# Fitting a minibinder to a GYD domain-containing protein

A methionine projects from a helix of this GYD domain-containing protein from Betaproteobacteria, its long, flexible side chain surrounded by glycines and alanines. This study followed an 82-residue minibinder against that surface. All structures and binding outcomes came from computational prediction, and none was measured experimentally.

Target sequence: MAVYMTKAKYSTQAFQGMLAKPSDREQATRALFDALGVSIHHLYFEISTGSVVVISEGTADQMACLGMVTGASGAFDSINATELISMNAMSAAMGTAQRIAQAYVSPNKS

Starting binder sequence: SSESGLSPREVVRALFLSVARRLAEAFGGPAPPNADENFENFEEWLRANGIDIDDPEQVRRLQAATEAVRRRLEELRRRRSQ

The predicted pose of the binder on its target:
């Protein structure tokens, strides 16, 4: 299980379809994620890019299936995902990196 | 699934195109344009999620997960046709 930020930019054709027949994009997005088994933490629309932005939690396989469905749909000009870690996890990683750096610099130190 | 004649990447591409065809059939439209570009974007997606499509074992896991999602997509399609 990992946390991802997914950003999917709607195509011009998708926007034209939404203008012609507005639909509940939140419900549609949540239904897709539920069907894939991916848990949504946050769901927003980024106005400047025309993109759906989702903070979600799932397995790599579930995220691959999300990418396959959204990528194959033709509704999006681009789809990107980035794995996230919490700020606490980032701090812990810095502690581990510090230990490794200290050991590397002084391999004979006892 | 053409295990004897396809590389792992070619298997993933065939899966991707199969999903695209099913979505087009469900909505009564033509296949989406720019399939090659869409697949290249999907490859970047897989890489970002730690999936190596040159590894046959990872491809088999993706195939299995895709089958599970296929049934969910058929359910979504049925709901939309109501």
């Amino acid at each position: 299980m990992a946390v991802y930020m997914t950003k999917a930019k709607y195509s011009t054709q998708a926007f034209q379809g939404m203008l012609a027949k507005p639909s509940d994009r939140e419900q549609a997005t949540r239904a897709l994620f539920d069907a894939l088994g991916v848990s949504i933490h946050h769901l927003y629309f980024e106005i400047s890019t025309g993109s759906v932005v989702v903070i979600s939690e799932g397995t790599a396989d579930q995220m691959a299936c999300l990418g396959m469905v959204t990528g194959a749909s033709g509704a999006f000009d681009s789809i990107n995902a980035t794995e996230l870690i919490s700020m606490n996890a980032m701090s812990a990683a810095m502690g581990t990196a510090q230990r490794i750096a200290q050991a590397y610099v002084s391999p004979n130190k006892s | 699934s053409s295990e004897s004649g396809l590389s792992p990447r070619e298997v993933v591409r065939a899966l991707f195109l199969s999903v695209a065809r099913r979505l087009a059939e469900a909505f009564g439209g033509p296949a989406p344009p720019n399939a090659d570009e869409n697949f290249e974007n999907f490859e970047e997606w897989l890489r970002a999620n730690g999936i190596d499509i040159d590894d046959p074992e990872q491809v088999r896991r993706l195939q299995a997960a895709t089958e599970a999602v296929r049934r969910r997509l058929e359910e979504l399609r049925r709901r939309r046709s109501q």

At the start, the binder's first helix covered the target's Met68, Gly71 and Ala72. Its second reached from Gly67 to the strand bearing Ile79 to Ala81, and its third lay along target residues including Ala35, Asp61 and Cys65. Each round mutated the binder and was judged against the best design so far.

## Round 1: Phe16, Leu73 and Leu76

Phe16 to Pro, Leu73 to Phe and Leu76 to Trp were together predicted to diminish binding, and were dropped. The binder's Phe16 had covered the target's Gly71 and Ala72, and Leu76 had met Ala35, while Leu73 lacked a steady partner. The variant could not be placed reliably. Proline may have disturbed the first helix, but its effect was not isolated.

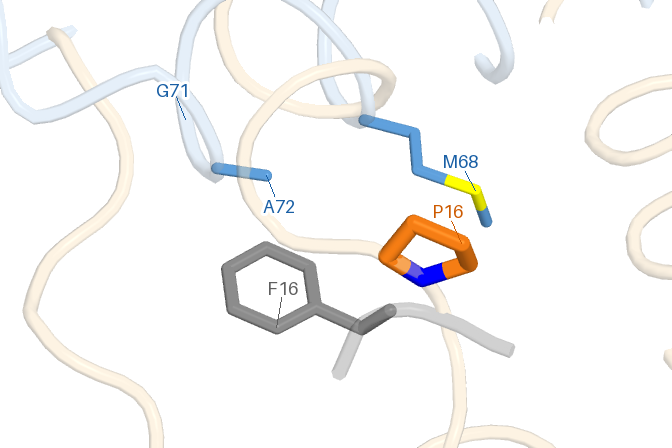
Phe16 to Pro, overlaid on the earlier design's pose near target Met68, Gly71 and Ala72, with the old side chain gray, the new one orange and target residues blue. Here and below, any dashes link polar atoms that lie close in one sampled model; the discussion ignores those that don't recur across predictions.

## Round 2: Ala48

Ala48 to Leu left predicted binding about the same and was not kept. The alanine, in the second helix, had grazed the target's Ala81. Leucine found no lasting contact, so its extra nonpolar surface apparently went unused.

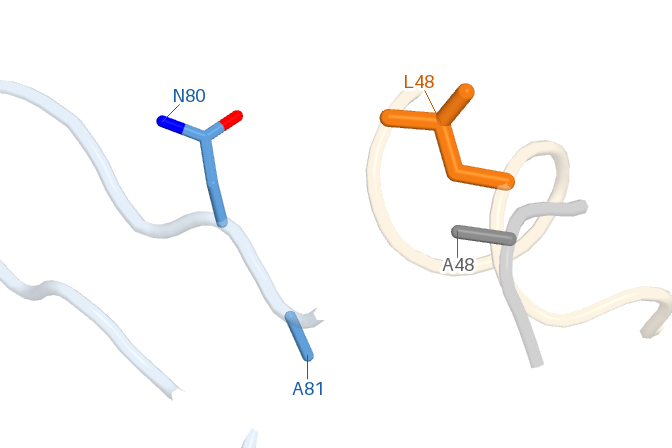
Ala48 to Leu beside target Asn80 and Ala81.

## Round 3: Thr66

Thr66 to Ala made no appreciable difference to predicted binding and was set aside. In the third helix, threonine had only brushed the target's Cys65 and Met68, and alanine still brushed Cys65. There was probably little to lose.

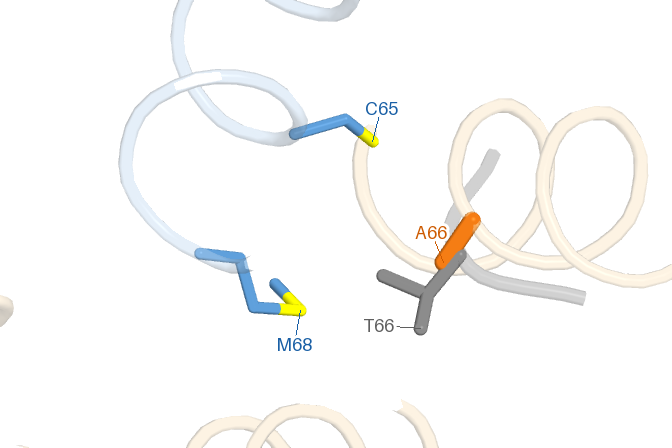
Thr66 to Ala near target Cys65 and Met68.

## Round 4: Leu46

With Leu46 to Trp, the design was expected to be a weaker binder, so leucine stayed. It had rested against the target's Ala64, whereas the variant had no dependable docking position. The indole ring was probably too bulky for this spot on the second helix.

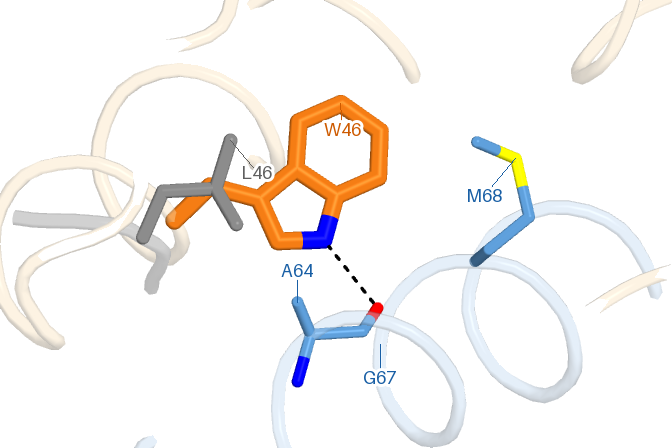
Leu46 to Trp near target Ala64, Gly67 and Met68.

## Round 5: Trp45

Trp45 to Phe was predicted to boost binding and became the best design so far. Phenylalanine kept the tryptophan's contacts with the target's Met63, Gly67, Ile79, Asn80 and Ala81, while giving up Thr6, Leu66 and a hydrogen bond to the Met63 backbone. The smaller ring may have sat more comfortably between helix and strand. Elsewhere, the binder's Arg72 traded its hold on target Leu36 for a salt bridge with Asp34.

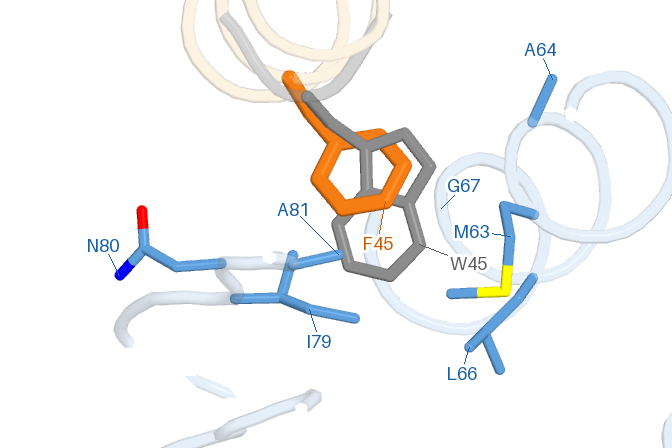
Trp45 to Phe among target Met63, Gly67, Ile79, Asn80 and Ala81.

## Round 6: Ala65

Ala65 to Leu brought a predicted gain and was carried forward. From the third helix, alanine had scarcely reached the target's Asp61 and Cys65. Leucine lay against both and against Gln62, plausibly filling spare room beside the nonpolar portions of those residues.

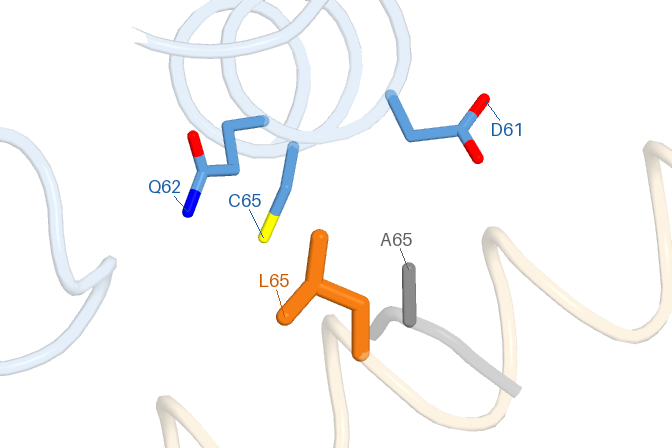
Ala65 to Leu against target Asp61, Gln62 and Cys65.

## Round 7: Phe16, Asn49 and Leu62

Phe16 to Trp, Asn49 to His and Leu62 to Met produced a large predicted loss and were discarded. The binder's Phe16 and Leu62 had both pressed against target Met68, and Asn49 had lain loosely near Ala81. No trustworthy arrangement emerged for the variant. Reshaping two partners of the methionine may have spoiled the fit, though no single mutation could be blamed.

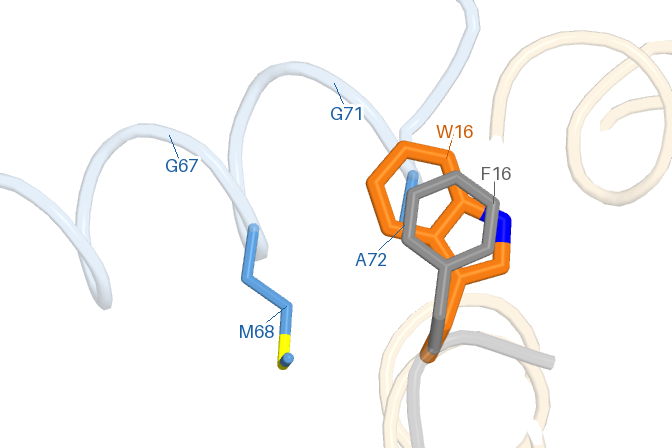
Phe16 to Trp near target Gly67, Met68, Gly71 and Ala72.

## Round 8: Asn38

Asn38 to Arg was expected to make a stronger binder and was adopted. Asparagine, in the second helix, had made no steady contact, but arginine hydrogen-bonded to the backbone of the target's Gly71 and Ala72. Carbonyl oxygens near the end of a helix often lack partners, which would suit a long, positively charged donor. The binder's Pro32 also gained contact with target Ser73.

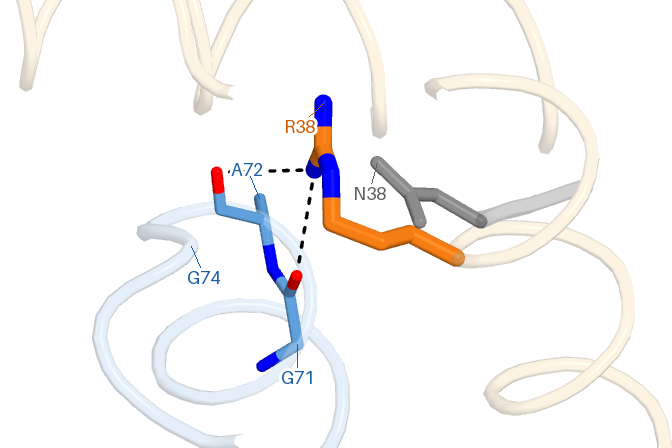
Arg38, replacing Asn, beside target Gly71, Ala72 and Gly74.

## Round 9: Glu43

Glu43 to Phe was predicted to diminish binding sharply and was rejected. Neither side chain at this second-helix position engaged the target consistently, so direct contacts did not explain the result. The effect may have been indirect, since the binder's Leu65 lost target Asp61 and its Arg72 lost the salt bridge.

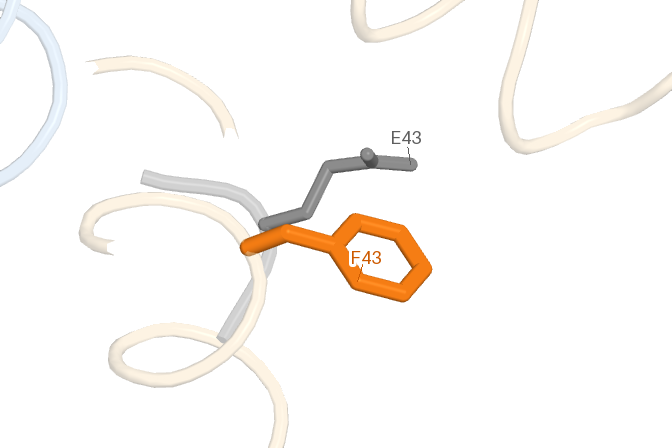
Glu43 to Phe, with no target residue close enough to be drawn.

## Round 10: Pro32, Arg38 and Leu62

Pro32 to Asp, Arg38 to Asp and Leu62 to Val gave what was expected to be a much weaker binder, and none was kept. In the loop, proline had met the target's Ser73 and Gly74, while aspartate only skimmed Gly74. Asp38 could not donate the arginine's hydrogen bonds. The shorter Val62 held target Ala64 but lost Cys65 and Met68, and the binder's Val19 also left Met68. Any of these changes could have contributed.

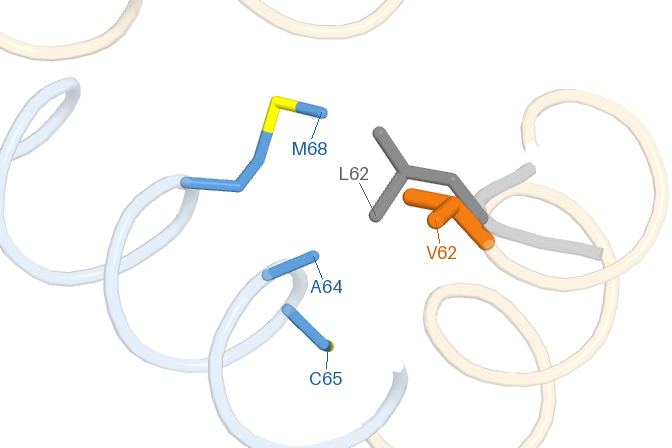
Leu62 to Val near target Ala64, Cys65 and Met68.

## Round 11: Arg72

A predicted loss followed Arg72 to Tyr, so arginine remained in the third helix. Tyrosine preserved contact with the target's Ala35 but could not form the salt bridge to Asp34, suggesting that a flexible, charged side chain suited this edge better. The binder's Pro32 also slipped from target Ser73.

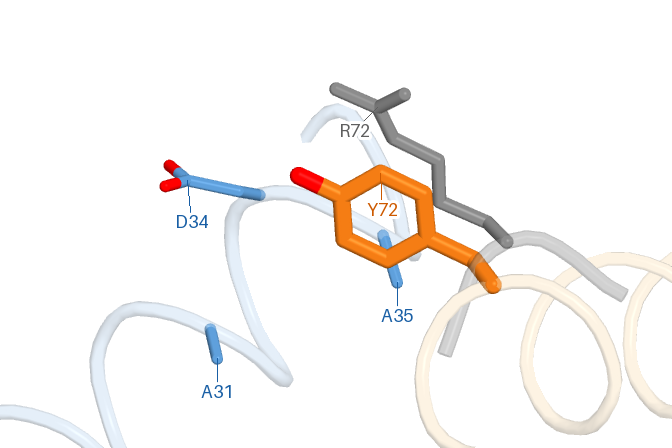
Arg72 to Tyr near target Ala31, Asp34 and Ala35.

## Round 12: Phe16, Ala20 and Leu76

Phe16 to Gln, Ala20 to Val and Leu76 to Gln caused a steep predicted loss and were abandoned. The binder's Phe16 and Ala20 had both met target Ala72, while Leu76 had lightly touched Ala31 and Asp34. The variant's placement was uncertain. A polar amide and a branched valine may have suited the flat, nonpolar patch poorly, but neither was tested alone.

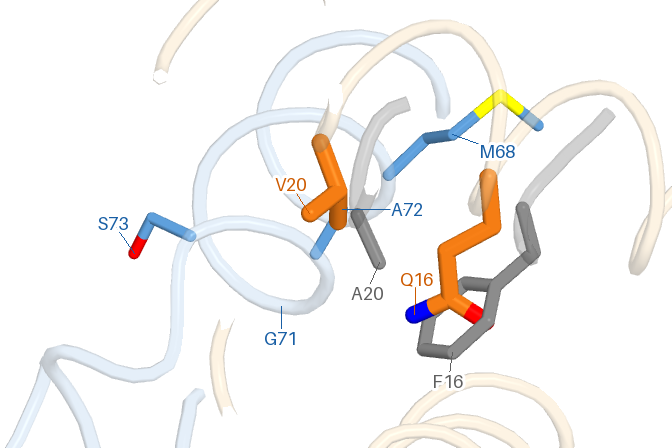
Phe16 to Gln and Ala20 to Val near target Met68, Gly71, Ala72 and Ser73.

## Round 13: Leu15, Leu76 and Arg80

Leu15 to Arg, Leu76 to Ser and Arg80 to Ile were predicted to diminish binding greatly and were not retained. Arg15 still lay against the target's Met68, perhaps bringing an unwelcome charge to that nonpolar surface. Ser76 lost the faint contacts with target Ala31 and Asp34, and Ile80 the one with Gln27. The binder's Arg72 also exchanged its salt bridge for a hydrogen bond to the target's Ala35 backbone.

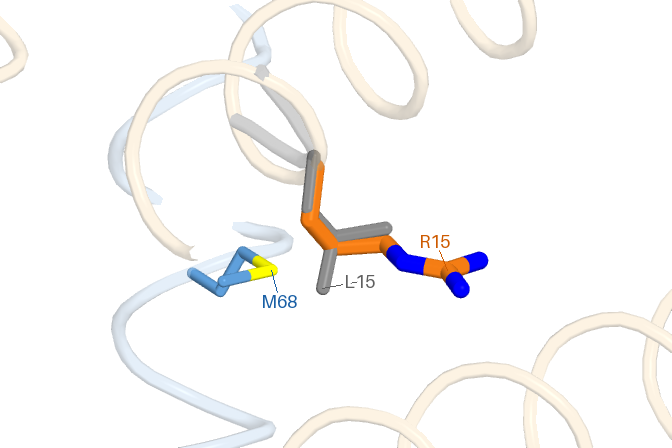
Leu15 to Arg beside target Met68.

## Round 14: Phe16, Asn49 and Leu65

After Phe16 to Val, Asn49 to Phe and Leu65 to Asn, the design was expected to be a far weaker binder and was passed over. It had no convincing bound position. Valine offered less cover for the target's Met68, asparagine removed the leucine adopted in round 6, and Phe49 may have crowded target Tyr4 and Met63. Their shares could not be separated.

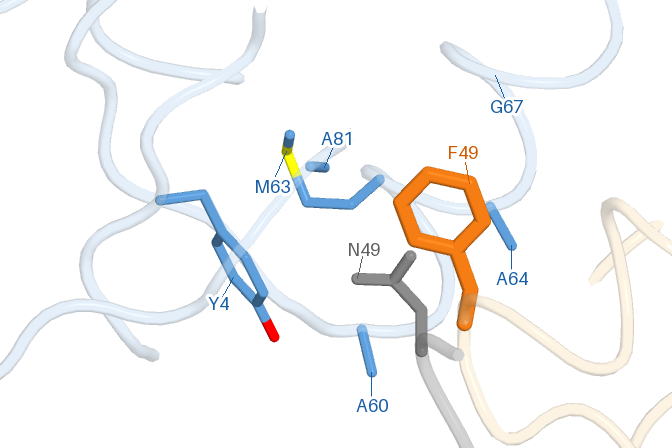
Asn49 to Phe near target Tyr4, Ala60, Met63 and Ala81.

## Round 15: Leu73

Predicted binding was essentially unchanged by Leu73 to Ser, which was not adopted. Leucine had lain against the target's Leu32 and Ala35, and serine merely grazed Ala35. The binder's Leu76 settled onto target Asp34 and Ala35, possibly compensating.

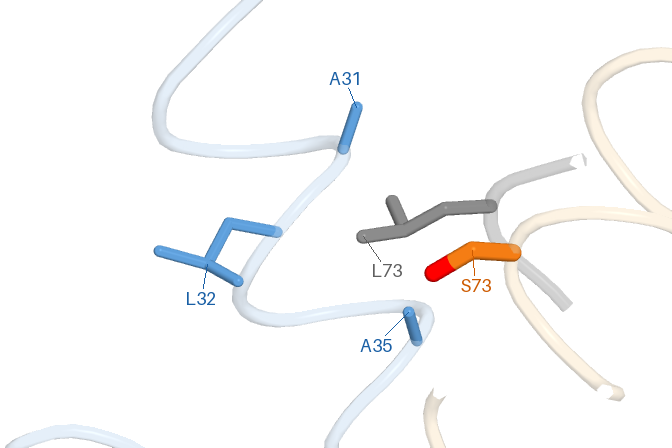
Leu73 to Ser near target Ala31, Leu32 and Ala35.

## Round 16: Asn49, Arg70 and Leu76

Asn49 to Gln, Arg70 to Met and Leu76 to Gln together gave a predicted gain and were kept. Where the old side chains had made only glancing contact, Gln49 hydrogen-bonded to the backbone of target Ala81 and Gln76 to that of Ala31. Met70 brushed target Val69, where arginine had made no steady contact. The binder's Thr66 gained target Cys65, and Arg72 swapped its salt bridge for the Ala35 backbone. The glutamines' bonds offered a plausible explanation, but the credit belonged to the set.

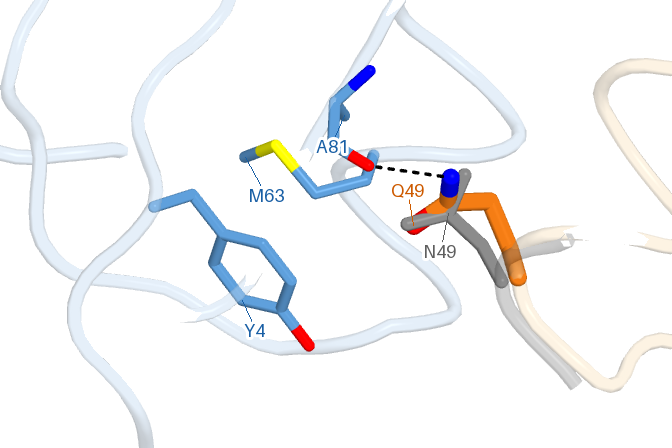
Asn49 to Gln near target Tyr4, Met63 and Ala81.

## The resulting design

The design from round 16 was the best overall, carrying Arg38, Phe45, Gln49, Leu65, Met70 and Gln76. It was expected to be a much stronger binder than the starting design, and its interface was modelled with confidence.

Final binder sequence: SSESGLSPREVVRALFLSVARRLAEAFGGPAPPNADERFENFEEFLRAQGIDIDDPEQVRRLQALTEAVMRRLEEQRRRRSQ

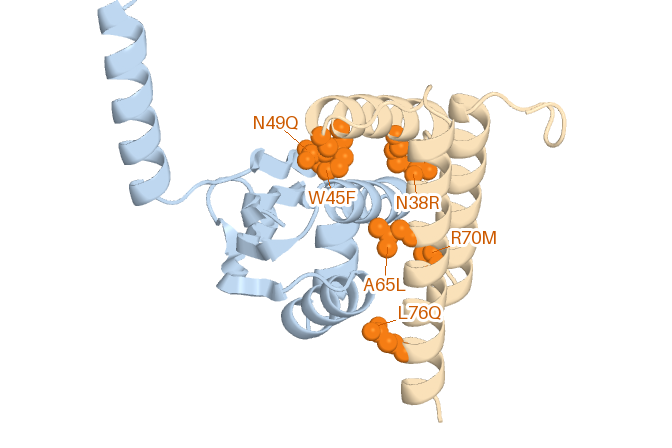
The final complex, with the target pale blue, the binder pale orange and side chains that differ from the start as orange spheres.

## What the predictions favored

The predictions favored nonpolar cover for the target's Met68 and its small neighbors, supplied by the binder's Leu15, Phe16, Val19, Phe42 and Leu62. Every variant that replaced Phe16 or Leu62 fared worse, although always alongside other mutations. Size mattered too: in the binder, phenylalanine was preferred to tryptophan at 45, leucine to tryptophan at 46, and leucine to alanine at 65.

Around that core, the predictions favored long hydrogen-bond donors reaching the target's backbone. The binder's Arg38 had the clearest support, while Gln49 and Gln76 were supported only as part of a group. Arginine was preferred to tyrosine at 72, though its salt bridge was absent from the final design. The substitutions tried alone at 48, 66 and 73 mattered little.

The changes to avoid were oversized rings at close contacts, an aromatic replacement for the binder's Glu43 and, more tentatively, polar, charged or shortened side chains around the target's methionine.